The target was a MIP18 family-like domain-containing protein from Rhodothermales: MSMPVPSRLELVERLRSVIDPELGLNIVDLGLIYDLQVSPDGTVEIKLTMTTPACPMSSYIKQEVARVLQRTPGIRRGIIELVWEPPWSPYMIDPEVRRYRFPMYARYY

The starting binder was a nanobody of 124 residues: EVQLVESGGGVVQPGGSLRLSCAASGFTISDYMMYWYRQAAGIERELIASINTAGTAFYVDSVKGRFTISRDNSENTMYLQMNSLRAEDTGLYYCTADDEYYLEYDSDGDYGYWGQGTLVTVSS

This is the structural model for those sequences.
């Protein structure tokens, strides 16, 4: 029996379980997900970035994202792409998290 | 045809060292991100180390400081130097590769090539 394709919102909530170990924040709150597409056939396409281009953790984050997708009912295929445009900046961090944890960046809501 | 062949496993006492090799054919290892995984009996393969196209390494916390990943592009071979081995390091060790910036998989299979692995046993 095939499972229904998950909603984009459900996937975003599941992806909050992926923690950037350098900053201790989940990748959703960090603004690392630049694009998330869910197709009716169960294909998920994700464009991710990293907080620094030299960060060696890209393999870890890719693997953890893939694990979340593989454990999500209704997903049949995952495509994960690392992208660098636009370059990530701290202003991409969730506004509430930025205000609380990074007050020097709060004025750019 | 793409092939990755692991070797160098064996039996070693706690505190000992081993060096694993991953010989590649059918592609140039310097163009790809390369990985070491291990699998203990009854659990899923886990990533333990990787090296990117620029030669920068990543390690999971459980092996950081004890294991060193490296590659020799002239021999098209990646290595894992394992020092200060512990009983929990026992398992089947695999290498694999993927595009540094792109990962695709389906629900039925692994991405990349997975050989039979090389067995590391740490016992007194």
């Amino acid at each position: 029996m095939s499972m229904p394709v998950p909603s984009r919102l459900e996937l975003v909530e599941r992806l909050r379980s992926v923690i950037d170990p350098e900053l201790g924040l989940n990748i959703v709150d960090l603004g690392l997900i630049y694009d998330l597409q869910v197709s009716p056939d169960g294909t998920v396409e994700i464009k991710l970035t990293m907080t620094t281009p030299a960060c060696p953790m890209s393999s870890y984050i890719k693997q953890e994202v893939a694990r979340v997708l593989q454990r999500t009912p209704g997903i049949r295929r995952g495509i994960i792409e690392l992208v660098w445009e636009p370059p990530w900046s701290p202003y991409m961090i969730d506004p509430e998290v930025r205000r609380y944890r990074f007050p020097m960046y709060a004025r750019y809501y | 045809e793409v092939q990755l062949v692991e070797s160098g496993g064996g039996v070693v006492q706690p505190g000992g060292s081993l060096r694993l090799s991953c010989a590649a054919s059918g592609f140039t290892i310097s163009d790809y991100m390369m990985y070491w995984y291990r699998q203990a009996a009854g659990i899923e393969r886990e990533l333990i180390a990787s090296i990117n196209t620029a030669g920068t390494a990543f390690y999971v916390d459980s092996v950081k400081g004890r294991f060193t990943i490296s590659r020799d592009n002239s021999e098209n071979t990646m290595y894992l130097q394992m020092n200060s081995l512990r009983a929990e390091d026992t398992g089947l060790y695999y290498c694999t590769a993927d595009d540094e910036y792109y990962l695709e998989y389906d629900s039925d299979g692994d991405y990349g090539y997975w050989g039979q692995g090389t067995l590391v046993t740490v016992s007194s």

Residues are numbered sequentially along each chain, not by an antibody scheme. The site spanned a helical stretch of the target, from Pro56 to Arg71, and a strand, from Arg77 to Leu82. The binder's CDR1, CDR2 and framework met the helical part, while CDR3 reached it too and paired with the strand through backbone hydrogen bonds.

All structures and shifts in binding described here were computed, and none was checked by experiment. Each round made substitutions in the template, the best design so far, which was replaced only by a better predicted binder.

Round 1, F58S/Y102K/E104L, was predicted to impair binding. In the template, Phe58 lay against target Pro56, Met57 and Tyr60, Tyr102 and Glu104 touched target Ile79, and Glu104 formed a salt bridge with target Arg77. The variant could not be placed reliably, so lost packing and charge pairing were only likely causes.

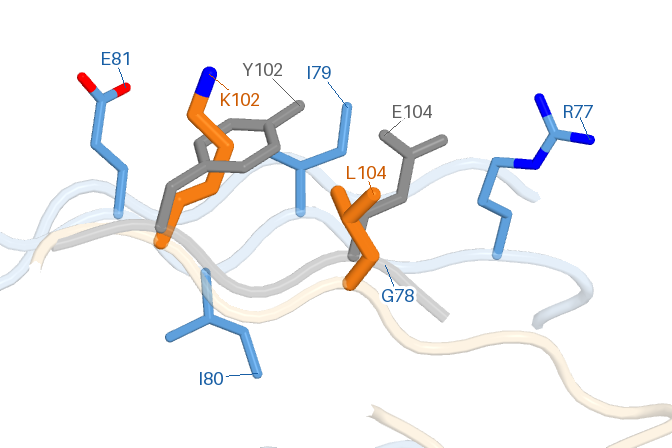
Y102K/E104L beside target Arg77 to Glu81, with old side chains gray, new ones orange and target residues blue. In every panel, a dashed line is a polar contact in that particular model; the text follows the consensus of the predictions, so the two can differ.

In round 2, Y105V raised predicted affinity and entered the template. Valine kept the backbone pairing with target Gly78 and the packing on Gln70 and Gly78, but gave up Ala66, Leu69 and a hydrogen bond to the Gln70 backbone. These reduced contacts did not explain the gain.

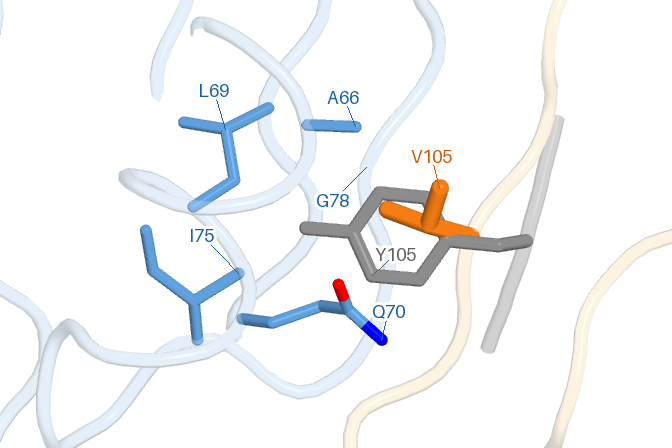
Y105V among target Ala66, Leu69, Gln70, Ile75 and Gly78.

Round 3, Y101D/V105F/D106E, left predicted binding about the same. Phe105 reached more of the target, including Ala66, Leu69 and Ile80, and Glu106 gained a backbone hydrogen bond with target Gln70. Asp101 still paired with target Leu82 but lost Trp84, so gains and losses may have cancelled.

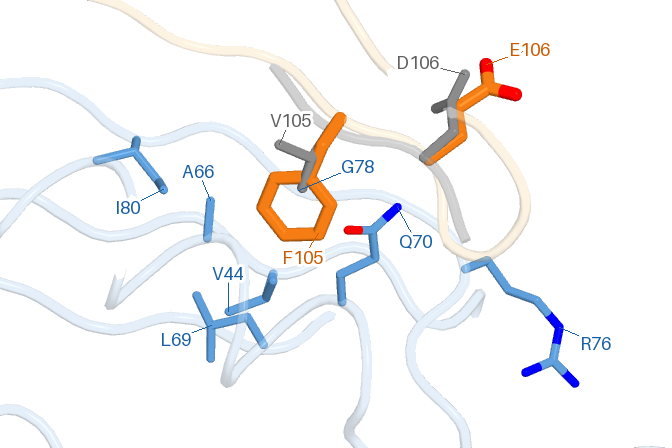
V105F/D106E with target Ala66, Leu69, Gln70, Arg76 and Ile80.

With D99L/Y111P in round 4, predicted affinity fell sharply. Binder Asp99 had made a backbone hydrogen bond with target Lys62, and Tyr111 had rested on target Gln70. No dependable complex emerged. Proline restricts the backbone and may have distorted CDR3, though neither substitution was tested alone.

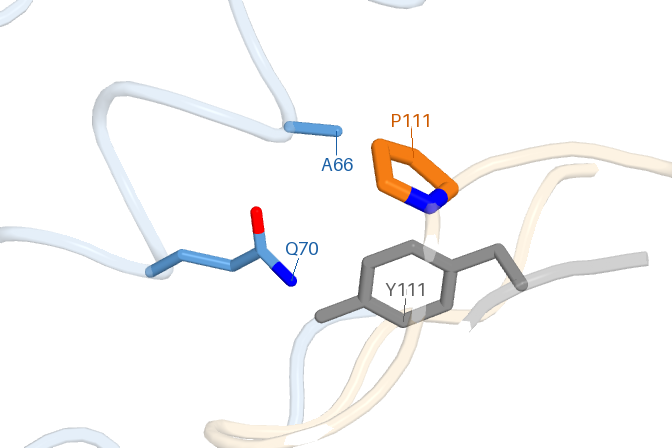
Y111P near target Ala66 and Gln70.

Round 5, L103Q, gave a far poorer predicted binder. Leucine had nestled against target Lys62 and Ile80 while pairing with the Ile80 backbone. The variant's position was uncertain, but a polar amide probably suited this hydrocarbon surface between helix and strand badly.

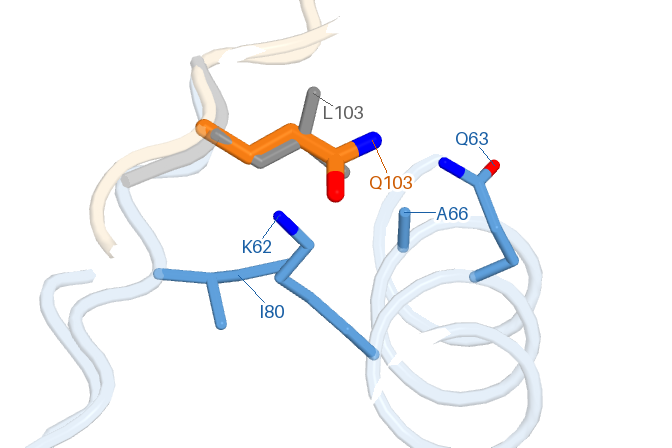
L103Q with target Lys62, Gln63, Ala66 and Ile80.

The round 6 variant, D98N/L103Y, was predicted to bind more weakly. Binder Asp98 had formed a salt bridge with target Lys62 and a hydrogen bond with Gln63. Asparagine removed the charge, and tyrosine may have crowded the space Leu103 had filled, although no reliable model was available to show either effect.

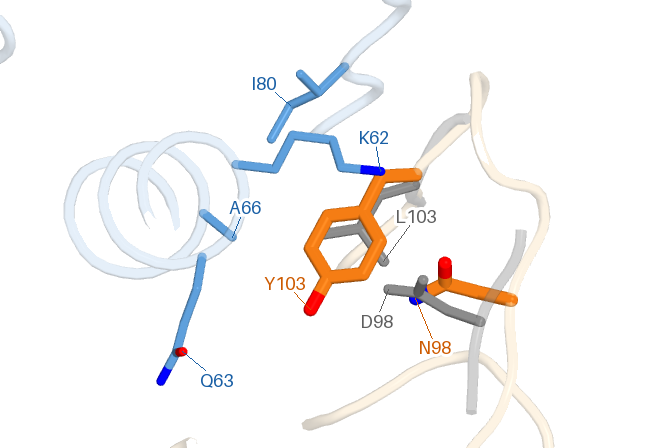
D98N/L103Y beside target Lys62, Gln63, Ala66 and Ile80.

Round 7, M33V/Y35N, was predicted to improve binding and became the template. Both original side chains had pressed against target Ser59. Val33 now only grazed it, while Asn35 hydrogen-bonded to it and gave up tyrosine's contacts with target Gln63. Binder Ser50 lost its bond to Ser59, but binder Tyr37 and Leu103 gained packing on Gln63, and Glu104 on target Ile79. Smaller CDR1 residues may have let the helix settle closer.

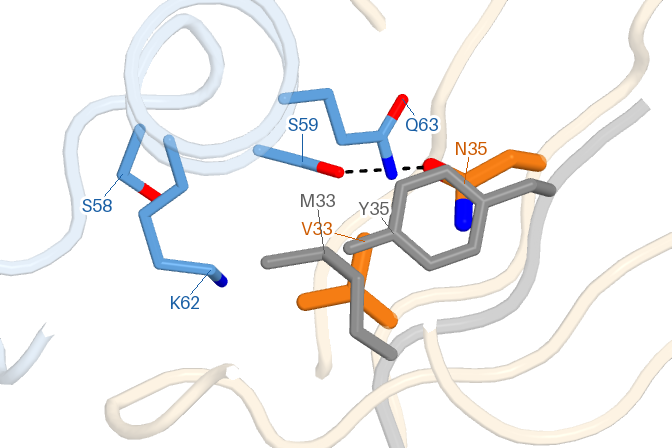
M33V/Y35N near target Ser58, Ser59, Lys62 and Gln63.

In round 8, E100M/E104W was predicted to bind much worse. Met100 lost the backbone hydrogen bond with target Lys62, and Trp104 still touched target Ile79 but could not form the salt bridge with Arg77. Removing acids near basic target residues plausibly outweighed the contacts gained elsewhere.

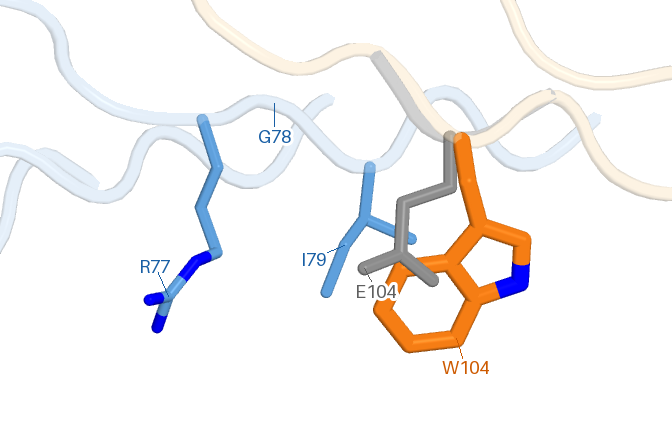
E104W against target Arg77, Gly78 and Ile79.

Round 9, D99N/Y101N, made little difference to predicted affinity. The backbone hydrogen bonds with target Lys62 and Leu82 survived, while tyrosine's contact with target Trp84 disappeared. Both binder positions seemed to work mainly through their backbones.

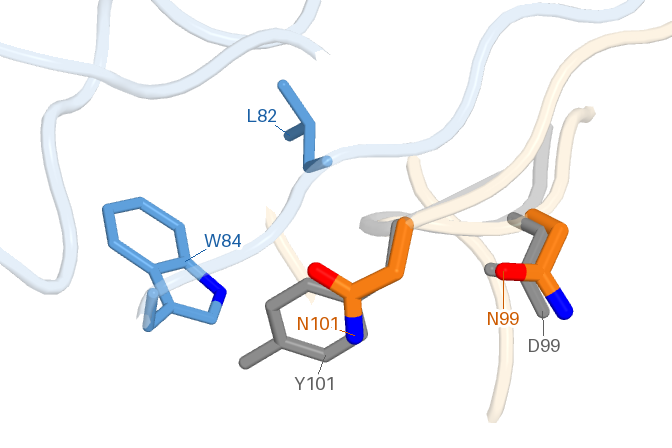
D99N/Y101N with target Leu82 and Trp84.

In round 10, E100Y/V105S was predicted to impair binding severely. Val105 had by now been touching target Ala66, Gln70 and Gly78, and Glu100 had bonded with target Lys62. Without a trustworthy complex, the loss of nonpolar packing, of negative charge or of both remained possible explanations.

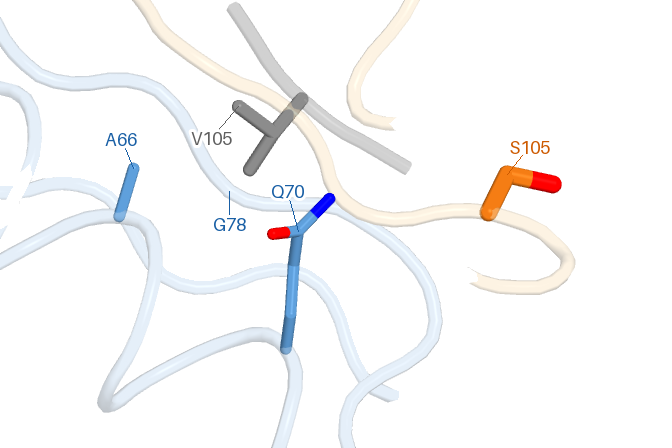
V105S laid onto the template's pose, near target Ala66, Gln70 and Gly78.

The round 11 variant, T56G/V105F, was predicted to bind more tightly and was carried forward. Gly56 largely withdrew from target Pro56, whereas Phe105 added target Leu69, Arg77 and Ile80 to valine's contacts. Salt bridges from binder Glu44 to target Arg67 and from binder Asp98 to target Lys62 were lost. Fuller packing by the ring may have compensated, but V105F had brought no net gain with different partners in round 3.

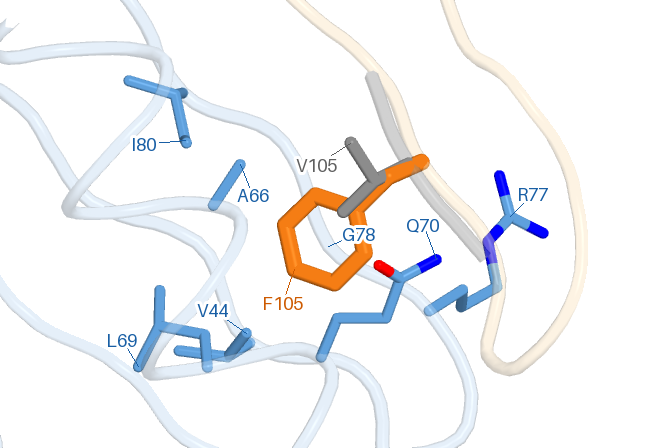
V105F among target Ala66, Leu69, Gln70, Arg77, Gly78 and Ile80.

Round 12, F58I/D98S/F105S, lowered predicted affinity greatly. It removed the Phe58 ring from target Pro21, Pro56, Met57 and Tyr60, the acid that bonded to target Gln63, and the Phe105 ring between helix and strand. The complex could not be modelled with confidence, and any of these losses could have contributed.

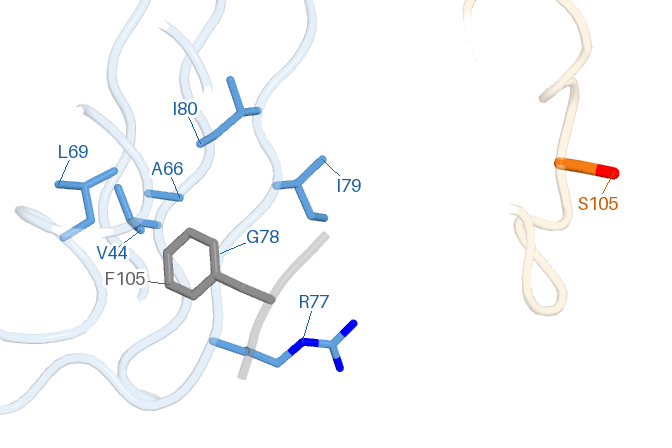
F105S laid onto the template's pose, with target Ala66, Leu69 and Arg77 to Ile80.

In round 13, D99W left predicted binding essentially unchanged. The backbone hydrogen bond with target Lys62 persisted despite the much larger side chain, which probably pointed away from the interface.

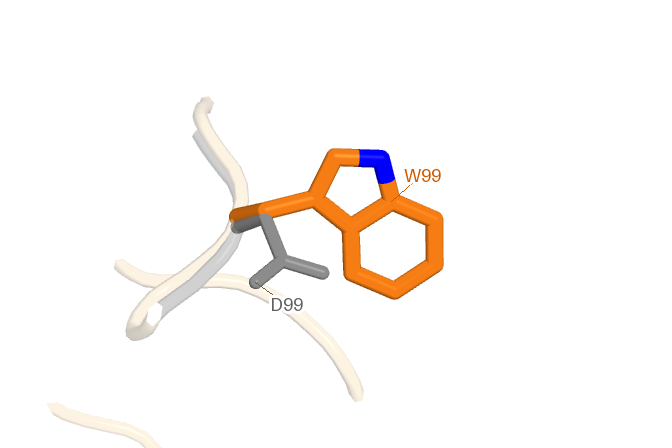
D99W, with no target residue close enough to be drawn.

Round 14, Y102R/F105W/D106Y, produced a better predicted binder and a new template. Arg102 exchanged packing on target Ile79 and Glu81 for a salt bridge with Glu81, though it sat near the like charge of target Arg77. Trp105 kept phenylalanine's contacts except Arg77, which binder Tyr106 now covered, giving up a backbone hydrogen bond with target Gln70. Binder Asp98 also regained its salt bridge. The credit could not be divided among the substitutions.

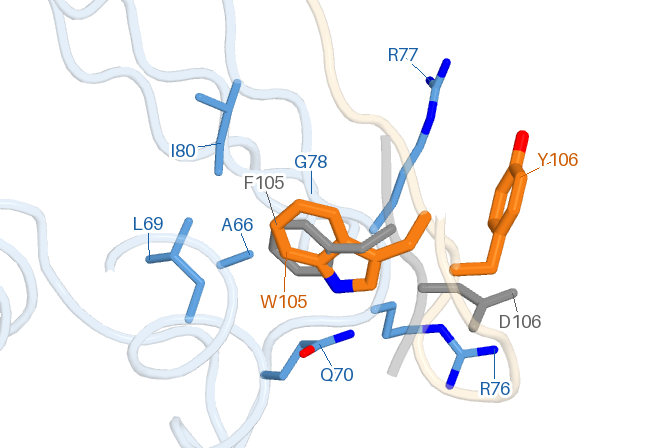
F105W/D106Y with target Ala66, Leu69, Gln70, Arg76, Arg77 and Ile80.

With F58M/E100D in round 15, predicted affinity fell. Met58 retained target Pro56, Met57 and Tyr60 but missed Pro21. Asp100 kept its backbone hydrogen bond, while binder Asp98 lost its bond to target Gln63. A flexible chain may have fitted the patch less well than a ring, although the shorter acid could also have mattered.

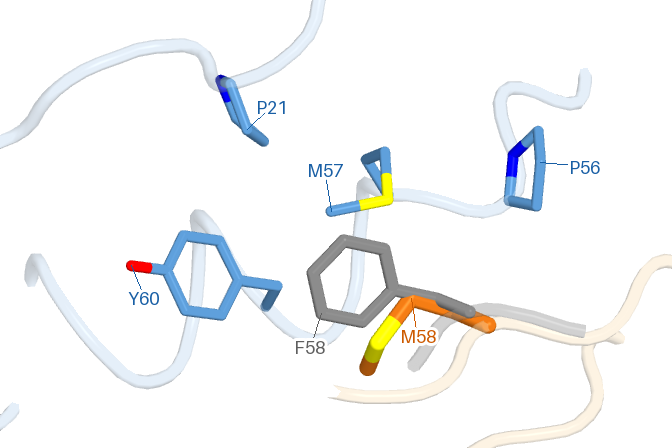
F58M against target Pro21, Pro56, Met57 and Tyr60.

In round 16, S50R was predicted to bind far more weakly. Binder Ser50 had only brushed target Ser59, and the variant found no convincing placement. A long, charged arginine probably had no room beside the helix.

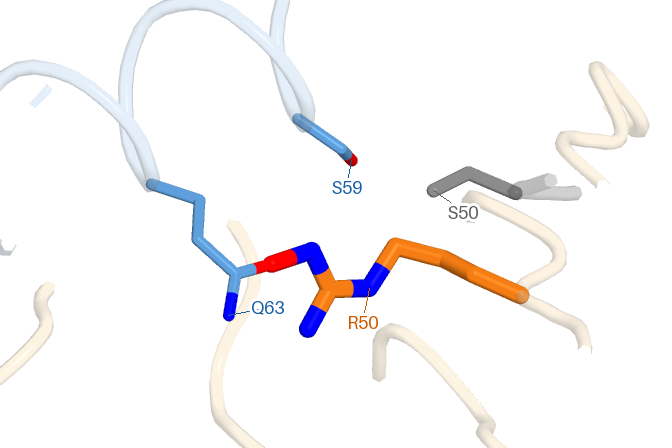
S50R near target Ser59 and Gln63.

Round 17, G56F, was predicted to bind about as well as the template, which was retained. Phenylalanine restored packing on target Pro56, suggesting that this contact added little.

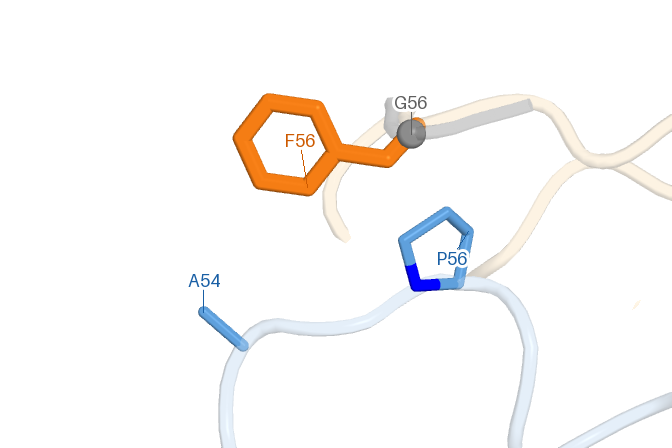
G56F beside target Ala54 and Pro56.

The best design was the round 14 template, a far better predicted binder than the start. It carried M33V/Y35N/T56G/Y102R/Y105W/D106Y: EVQLVESGGGVVQPGGSLRLSCAASGFTISDYVMNWYRQAAGIERELIASINTAGGAFYVDSVKGRFTISRDNSENTMYLQMNSLRAEDTGLYYCTADDEYRLEWYSDGDYGYWGQGTLVTVSS

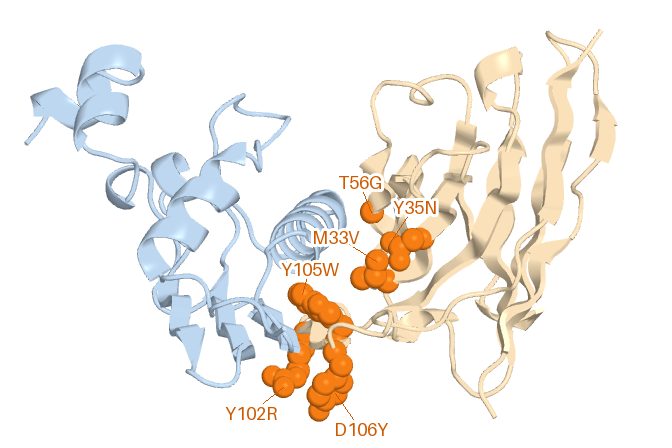
The whole final complex, with the target pale blue, the binder pale orange and side chains that differ from the start as orange spheres.

Overall, the predictions favored a CDR3 whose backbone paired with target Leu82, Ile80, Gly78 and Arg76 through binder positions 101, 103, 105 and 107. Along it they favored leucine at 103 and a hydrophobic residue at 105 between helix and strand. Tryptophan served there in the best design, but size alone was no guide, since valine outranked tyrosine. Binder Phe58 covered the patch around target Pro56 and Tyr60, and smaller residues at 33 and 35 were favored as a pair beside target Ser59.

The favored design also matched charges: binder Asp98 with target Lys62, Glu104 with target Arg77, Arg102 with target Glu81, and Glu44 with target Arg67 and Arg71. Binder positions 56, 99 and 101 tolerated varied side chains. The clearest things to avoid were polar glutamine at 103 and bulky arginine at 50. On evidence from combined substitutions only, the predictions also argued against serine at 105, proline at 111, and replacing Phe58, Asp98, Glu100 or Glu104.